Mutations in a minibinder designed against thioredoxin

The binder, a 64-residue miniprotein, covers the surface of thioredoxin around its Trp-Cys-Gly-Pro-Cys active-site motif. This surface comprises an exposed tryptophan, the start of the following helix and several neighbouring loops with accessible backbone.

Target sequence: MFDAHPVDADGASFEKHISRNDIPVLVDVWAPWCGPCRMMAPAFAEAAGVLEPEVRLIKLNSENEPQISSKLGIRGIPTMLLYKDGREVGRVSGAMSARQIVDWARAQLASA

Starting binder sequence: PKEDYDYEKLFREHPKELAELFAKNGITVEYGGDYSSLFSDLPISEMSKIAKKVYKELVEKLNN

Backbone model:
């Protein structure tokens, strides 16, 4: 059985993920030194198991991609951004449970 | 960025001291439900530098 888990994006792939997917993309912006980010990581992976393939979940390591994180205006971590049709339709900061992640993403998509 | 602390463990075991050290340096630890988060008006690259200093300071205190 294939386990669903989020894909790590980098400078080369991030733009492709958000602009070239036919389905919405949920981005987790995190950092290795961020305890709450690390505590949320299993919840984000669990959410991927529920939301994929209707929503694509990716992670953006801000330590490795500081310029992308700066362009996005990230003021806190973890931060999730939801993209649909290549545009940001919502963002929220703060670690969440898997259920909270799923509920948040679906609510944003229902409003979009 | 070479220290590889167990950040989750440090945050779980020393939440108040970490929050105090972060706050002294302009990073607010905020709680959302069962989890917390790190916020600042600073760019995330500056938050990274501060975090490394905070964790080094915390670990040095714990070793004394």
């Amino acid at each position: 059985m294939f386990d669903a888990h989020p894909v790590d994006a980098d400078g080369a792939s991030f733009e492709k993920h958000i602009s070239r997917n036919d389905i919405p993309v949920l981005v987790d912006v995190w950092a290795p030194w961020c305890g709450p980010c690390r505590m949320m990581a299993p919840a984000f992976a669990e959410a991927a198991g529920v939301l994929e393939p209707e929503v694509r979940l990716i992670k953006l390591n801000s330590e490795n991609e500081p310029q992308i994180s700066s362009k996005l205006g990230i003021r806190g971590i973890p931060t999730m951004l939801l993209y649909k049709d290549g545009r940001e339709v919502g963002r929220v900061s703060g670690a969440m449970s898997a259920r909270q992640i799923v509920d948040w993403a679906r609510a944003q998509l229902a409003s979009a | 960025p070479k220290e590889d602390y167990d950040y989750e463990k440090l945050f779980r075991e020393h939440p108040k001291e970490l929050a105090e050290l972060f706050a002294k340096n302009g990073i607010t630890v905020e709680y959302g439900g069962d989890y917390s988060s790190l916020f600042s008006d600073l760019p995330i690259s500056e938050m990274s530098k501060i975090a490394k200093k905070v964790y080094k300071e915390l670990v040095e205190k714990l070793n004394n």

All structures and effects on binding described here are computed predictions, not measurements. Thioredoxin residues are marked "target", and all others belong to the binder.

In the starting design, Y7, L38, M47, S48, A51 and Y55 surround target W33. From the binder's first helix, F11 covers target G35 and P36, and from the second, I44 rests against target S62 and I77. Between the helices, L38 and S40 form backbone hydrogen bonds with target I77 and R75, respectively. Each mutant is made from and compared with the current lead, initially this design.

(1) F39Y, S48D and K52Q together leave the ranking about the same. In the second helix, D48 keeps a hydrogen bond to target W33 but brings a negative charge near target E63, while Q52 gives up the lysine's salt bridge to that glutamate. A new backbone hydrogen bond between S36 and target A95 may compensate. The mutations are not kept.

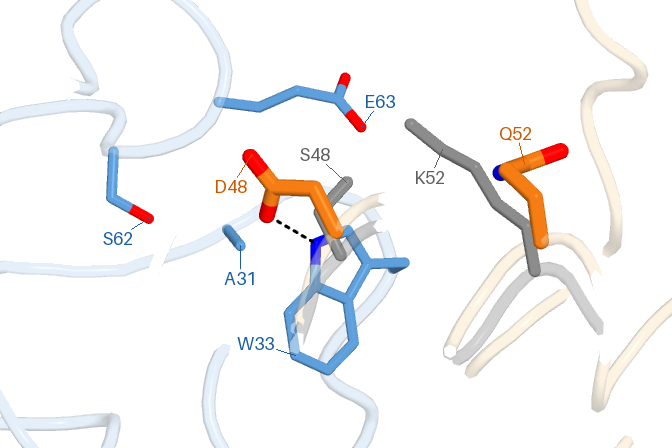
S48D and K52Q near target W33, S62 and E63, with old side chains in gray, new ones in orange and target residues in blue. The close-ups each come from a single predicted structure, whose polar contacts are dashed; the text follows the consensus of the predictions, so the two can differ.

(2) E8D with S36V gives a predicted loss. In the first helix, the shorter aspartate hardly reaches target M39, and neighbouring Y7 loses contact with target P32. V36, on the strand, meets target P36 more fully than serine does, but this apparently does not offset the looser helix contacts.

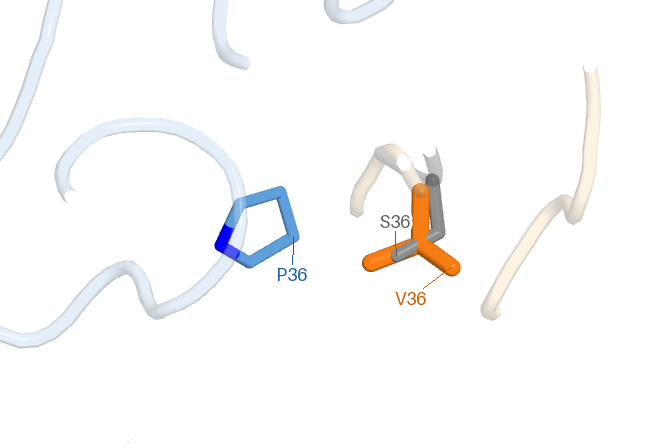
S36V beside target P36.

(3) The mutant carrying Y7R and F39W ranks worse. Y7 spans target P32, W33 and R38, whereas arginine retains only the tryptophan, against which Y55 also stops packing. W39 adds contact with target R75. Poorer aromatic cover of target W33 is a plausible cause, although the mutations are not separated.

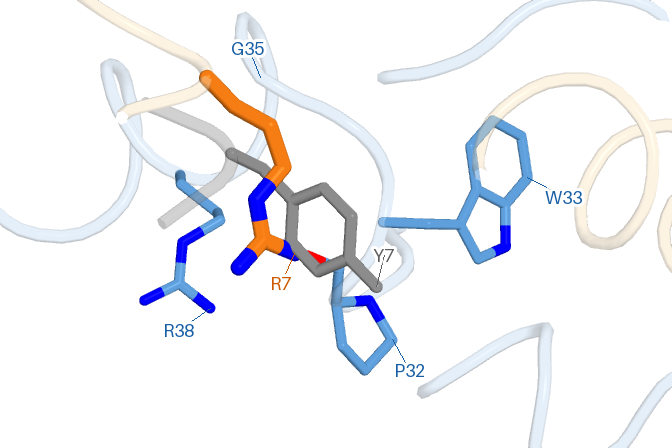
Y7R with target P32, W33, G35 and R38.

(4) Combining Y7F, E8Y and S48A yields what is expected to be a weaker binder. F7 stays on target P32 and W33 but exchanges target R38 for target C34 and G35, while Y8 lies against target R38 and M39. A48 cannot make the serine's hydrogen bonds to target W33 and E63. The added packing may not repay these lost polar interactions.

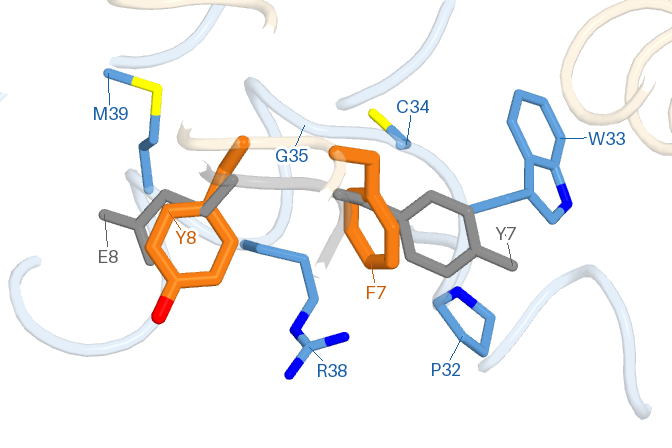
Y7F and E8Y with target P32, W33, R38 and M39.

(5) Y7M, F39Y and S40G produce a predicted loss. M7 reaches target W33 and R38 but misses target P32. Y39 gains a hydrogen bond to target R75, and G40 preserves the loop's backbone bond to the same arginine. The cost may lie in removing the ring at position 7 or in making the loop more flexible.

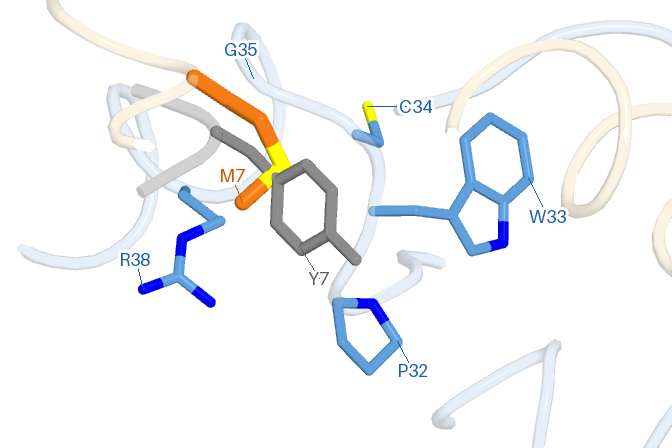
Y7M near target P32, W33 and R38.

(6) With F11M, L38K and Y55L, the design ranks worse. The binder shifts: K38 leaves target W33 and C34 for target S93, and the backbone bonds to target I77 and R75 disappear. M11 moves off target P36, and L55 lacks the tyrosine's hydrogen bond to the backbone of target W33. A charge probably suits the leucine's nonpolar site poorly, but any of these mutations could contribute.

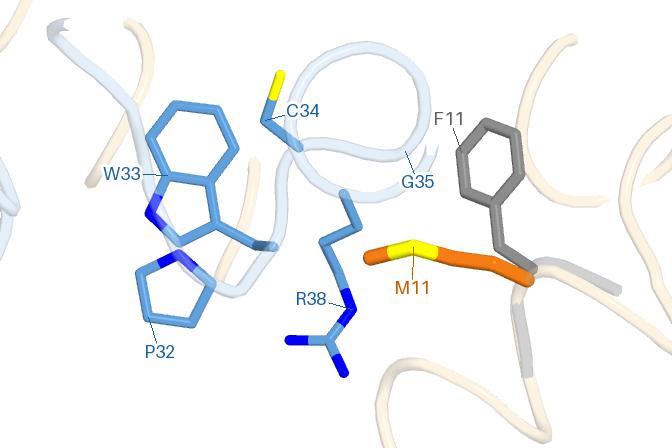
F11M near target W33, C34, G35 and R38, with the old binder laid onto the new pose.

(7) S36I, F39K and A51F rank worse in combination. The complex cannot be placed reliably, so contacts offer no explanation. In the current lead, A51 lies directly against target W33, where a phenyl ring might not fit, but this is conjecture.

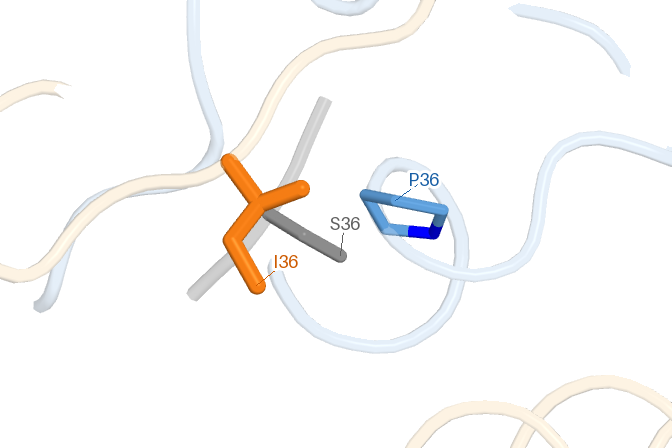
S36I with target P36.

(8) P1V plus Y35F makes no appreciable difference to the ranking. Neither residue at position 1 holds a contact with the target. In the loop before the strand, F35 touches target M39, A95, M96 and S97 just as tyrosine does, suggesting that the hydroxyl is dispensable. The starting design remains the current lead.

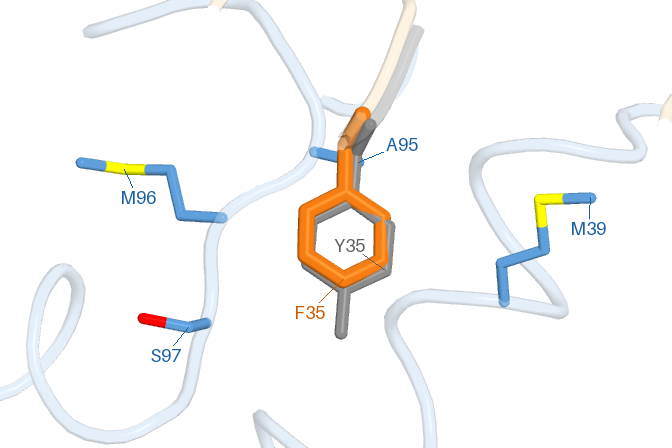
Y35F among target M39, A95, M96 and S97.

(9) E3D, F39K and S48E bring a predicted gain, and this mutant becomes the current lead. In the N-terminal loop, D3 forms a salt bridge with target R38 where E3 has no lasting contact. S36 gains a backbone bond to target A95, and I44 extends to target W33 and I74. These additions seem to outweigh several costs: K39 loses the phenylalanine's contact with target S93, Y7 leaves target R38, and E48 puts a like charge beside target E63, whose salt bridge with K52 breaks.

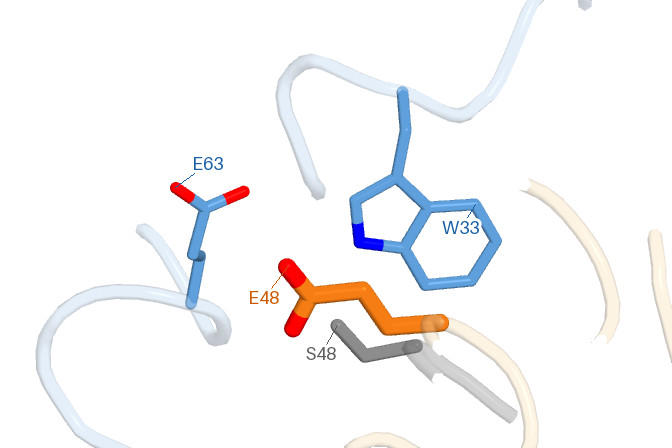
S48E beside target W33 and E63.

(10) The R12L, S40Q and L42Y mutant is expected to bind more weakly. L12 touches target M39 as arginine does, and Q40 keeps the backbone bond to target R75 while adding a hydrogen bond to the backbone of target I74. However, Y42 finds no stable partner and I44 loses target W33. That lost nonpolar contact may matter, though the contacts explain the result only partly.

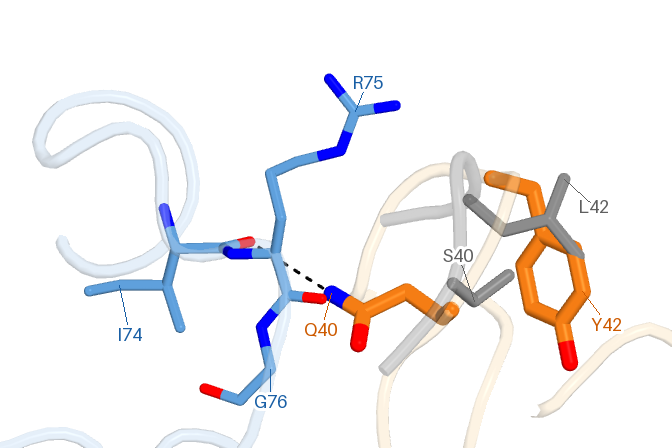
S40Q and L42Y near target I74, R75 and G76.

(11) P15G with L42Q ranks better, and both mutations are carried forward. Position 15, in the first helix, has no persistent target contact before or after, and Q42 only grazes target R75, as leucine does. The new contacts arise elsewhere, between L38 and target P36 and between P43 and target R75. The benefit is therefore probably indirect, perhaps through how the loop settles.

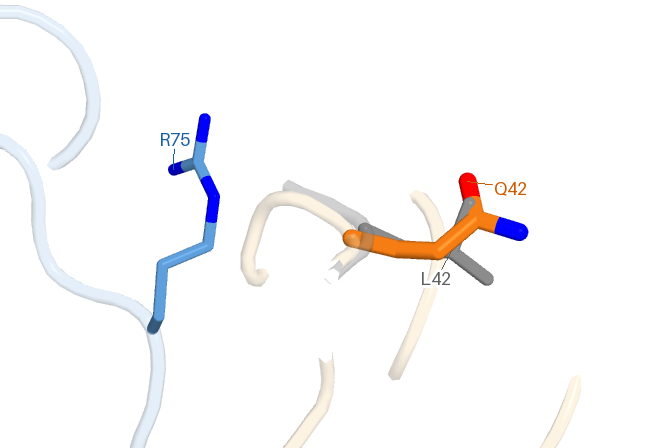
L42Q beside target R75.

(12) S37E, S40G and I44A cause a large predicted loss. I44 fills the space among target W33, S62, I74 and I77, whereas alanine reaches only target I74. E37 gains a hydrogen bond to target S93 and G40 keeps its backbone bond, but the salt bridge from D3 to target R38 is lost. Emptying the isoleucine's largely hydrophobic site is a likely contributor.

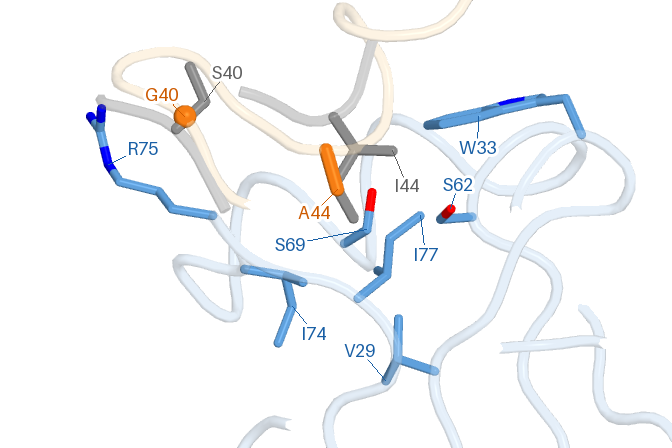
I44A and S40G with target W33, S62, I74, R75 and I77.

(13) Introducing F11T and K52W gives a design predicted to be a weaker binder. T11 touches target G35 and M39 but lacks the phenylalanine's contact with target P36. W52 loses the lysine's contact with target W33, and Y55 no longer lies against that ring either. Aromatic side chains stack well on proline, so removing F11 may account for part of the loss.

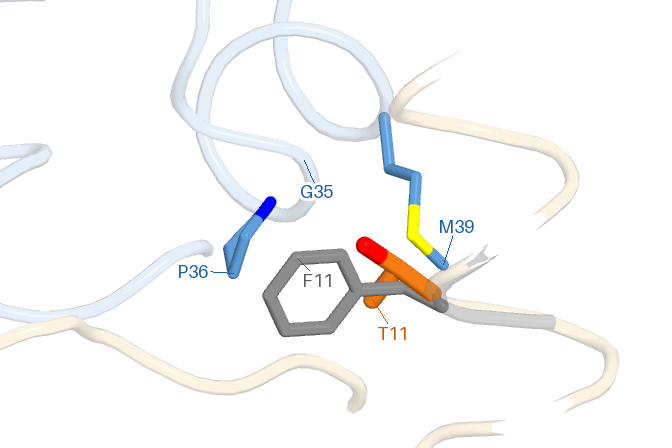
F11T with target G35, P36 and M39.

(14) Y7E paired with S40W ranks far worse. E7 gives up target P32 and, along with D6, takes over the pairing with target R38 from D3. W40 spreads across target W33 and I74 through I77, yet the backbone bonds from S36 to target A95 and from D41 to target R75 vanish. The bulky indole may disturb the backbone alignment, compounding the removal of the Y7 ring.

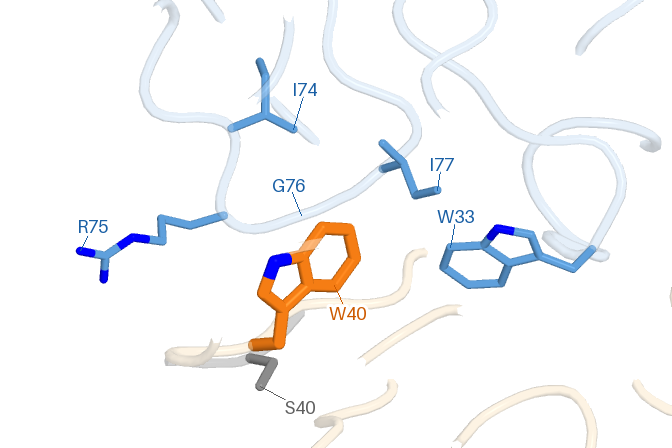
S40W with target W33, I74, R75, G76 and I77.

(15) For E8D, I44S and M47Y, the predicted loss is large. S44 hydrogen-bonds to target S69 and I74 but abandons target W33, S62 and I77. Y47 stays on target W33 and adds bonds to the backbone of target R75 and G76. D8 turns from target M39 to target R38, which D3 releases. As in mutant 12, new hydrogen bonds appear unable to replace the isoleucine's nonpolar bulk.

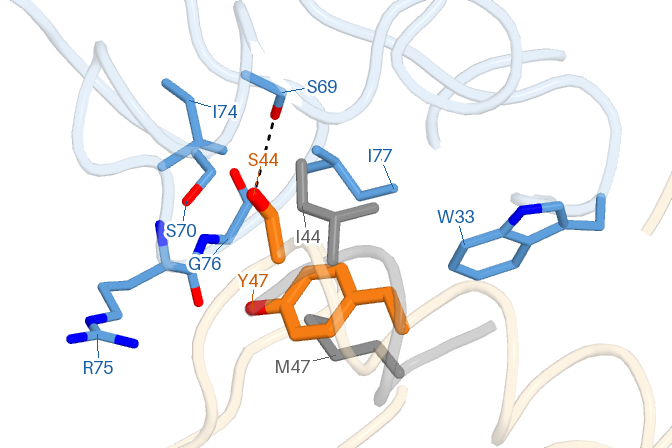
I44S and M47Y near target W33, S69, I74, R75, G76 and I77.

(16) S37G with E48R is expected to give a stronger binder, and both mutations are kept. R48 still lies against target W33 and E63, but now forms a salt bridge with the glutamate in place of a like-charge encounter. G37, like serine, makes only marginal contact, and Y35 withdraws from target A95, M96 and S97. Charge complementarity is the likeliest explanation, although the glycine may also contribute.

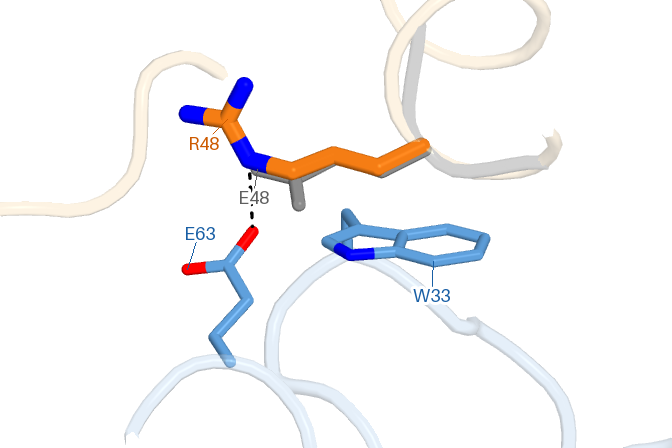
E48R beside target W33 and E63.

Mutant 16 is the best design overall. It carries E3D, P15G, S37G, F39K, L42Q and S48R relative to the starting design, ranks far better than that design and has a confidently predicted interface.

Final binder sequence: PKDDYDYEKLFREHGKELAELFAKNGITVEYGGDYSGLKSDQPISEMRKIAKKVYKELVEKLNN

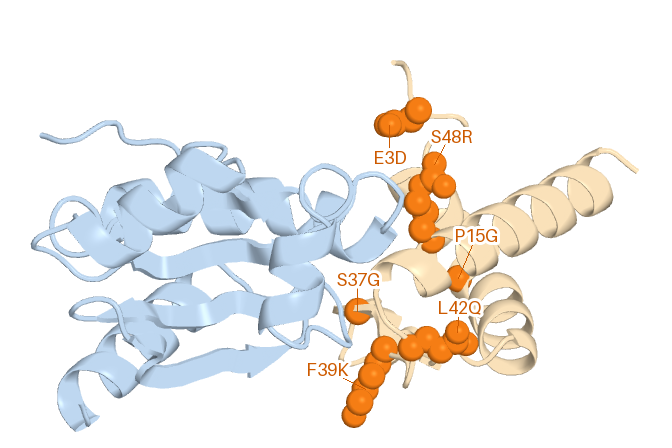
The whole final complex, with the target in pale blue, the binder in pale orange and side chains that differ from the start as orange spheres.

Because every mutant combines mutations, the preferences of single positions are inferences. The predictions favor a binder that encloses target W33, with tyrosines at 7 and 55, leucine at 38, a small residue at 51 and especially a branched hydrophobic side chain at 44, which also reaches target I74 and I77. They favor an aromatic ring at 11 over target G35 and P36, with the long side chains of E8 and R12 along target M39. The segment between the helices contributes backbone hydrogen bonds, from S36 to target A95, from L38 to target I77, and from S40 and D41 to target R75. At the rim, the best design offers an acid at 3 to target R38 and a base at 48 to target E63, although acids at 48 are tolerated.

Position 35 appears not to need its hydroxyl, nor position 39 its ring. The predictions disfavor designs that make position 44 small or polar, put a charge at 38, or replace Y7, E8, F11 or S40, even when the new side chains add contacts of their own.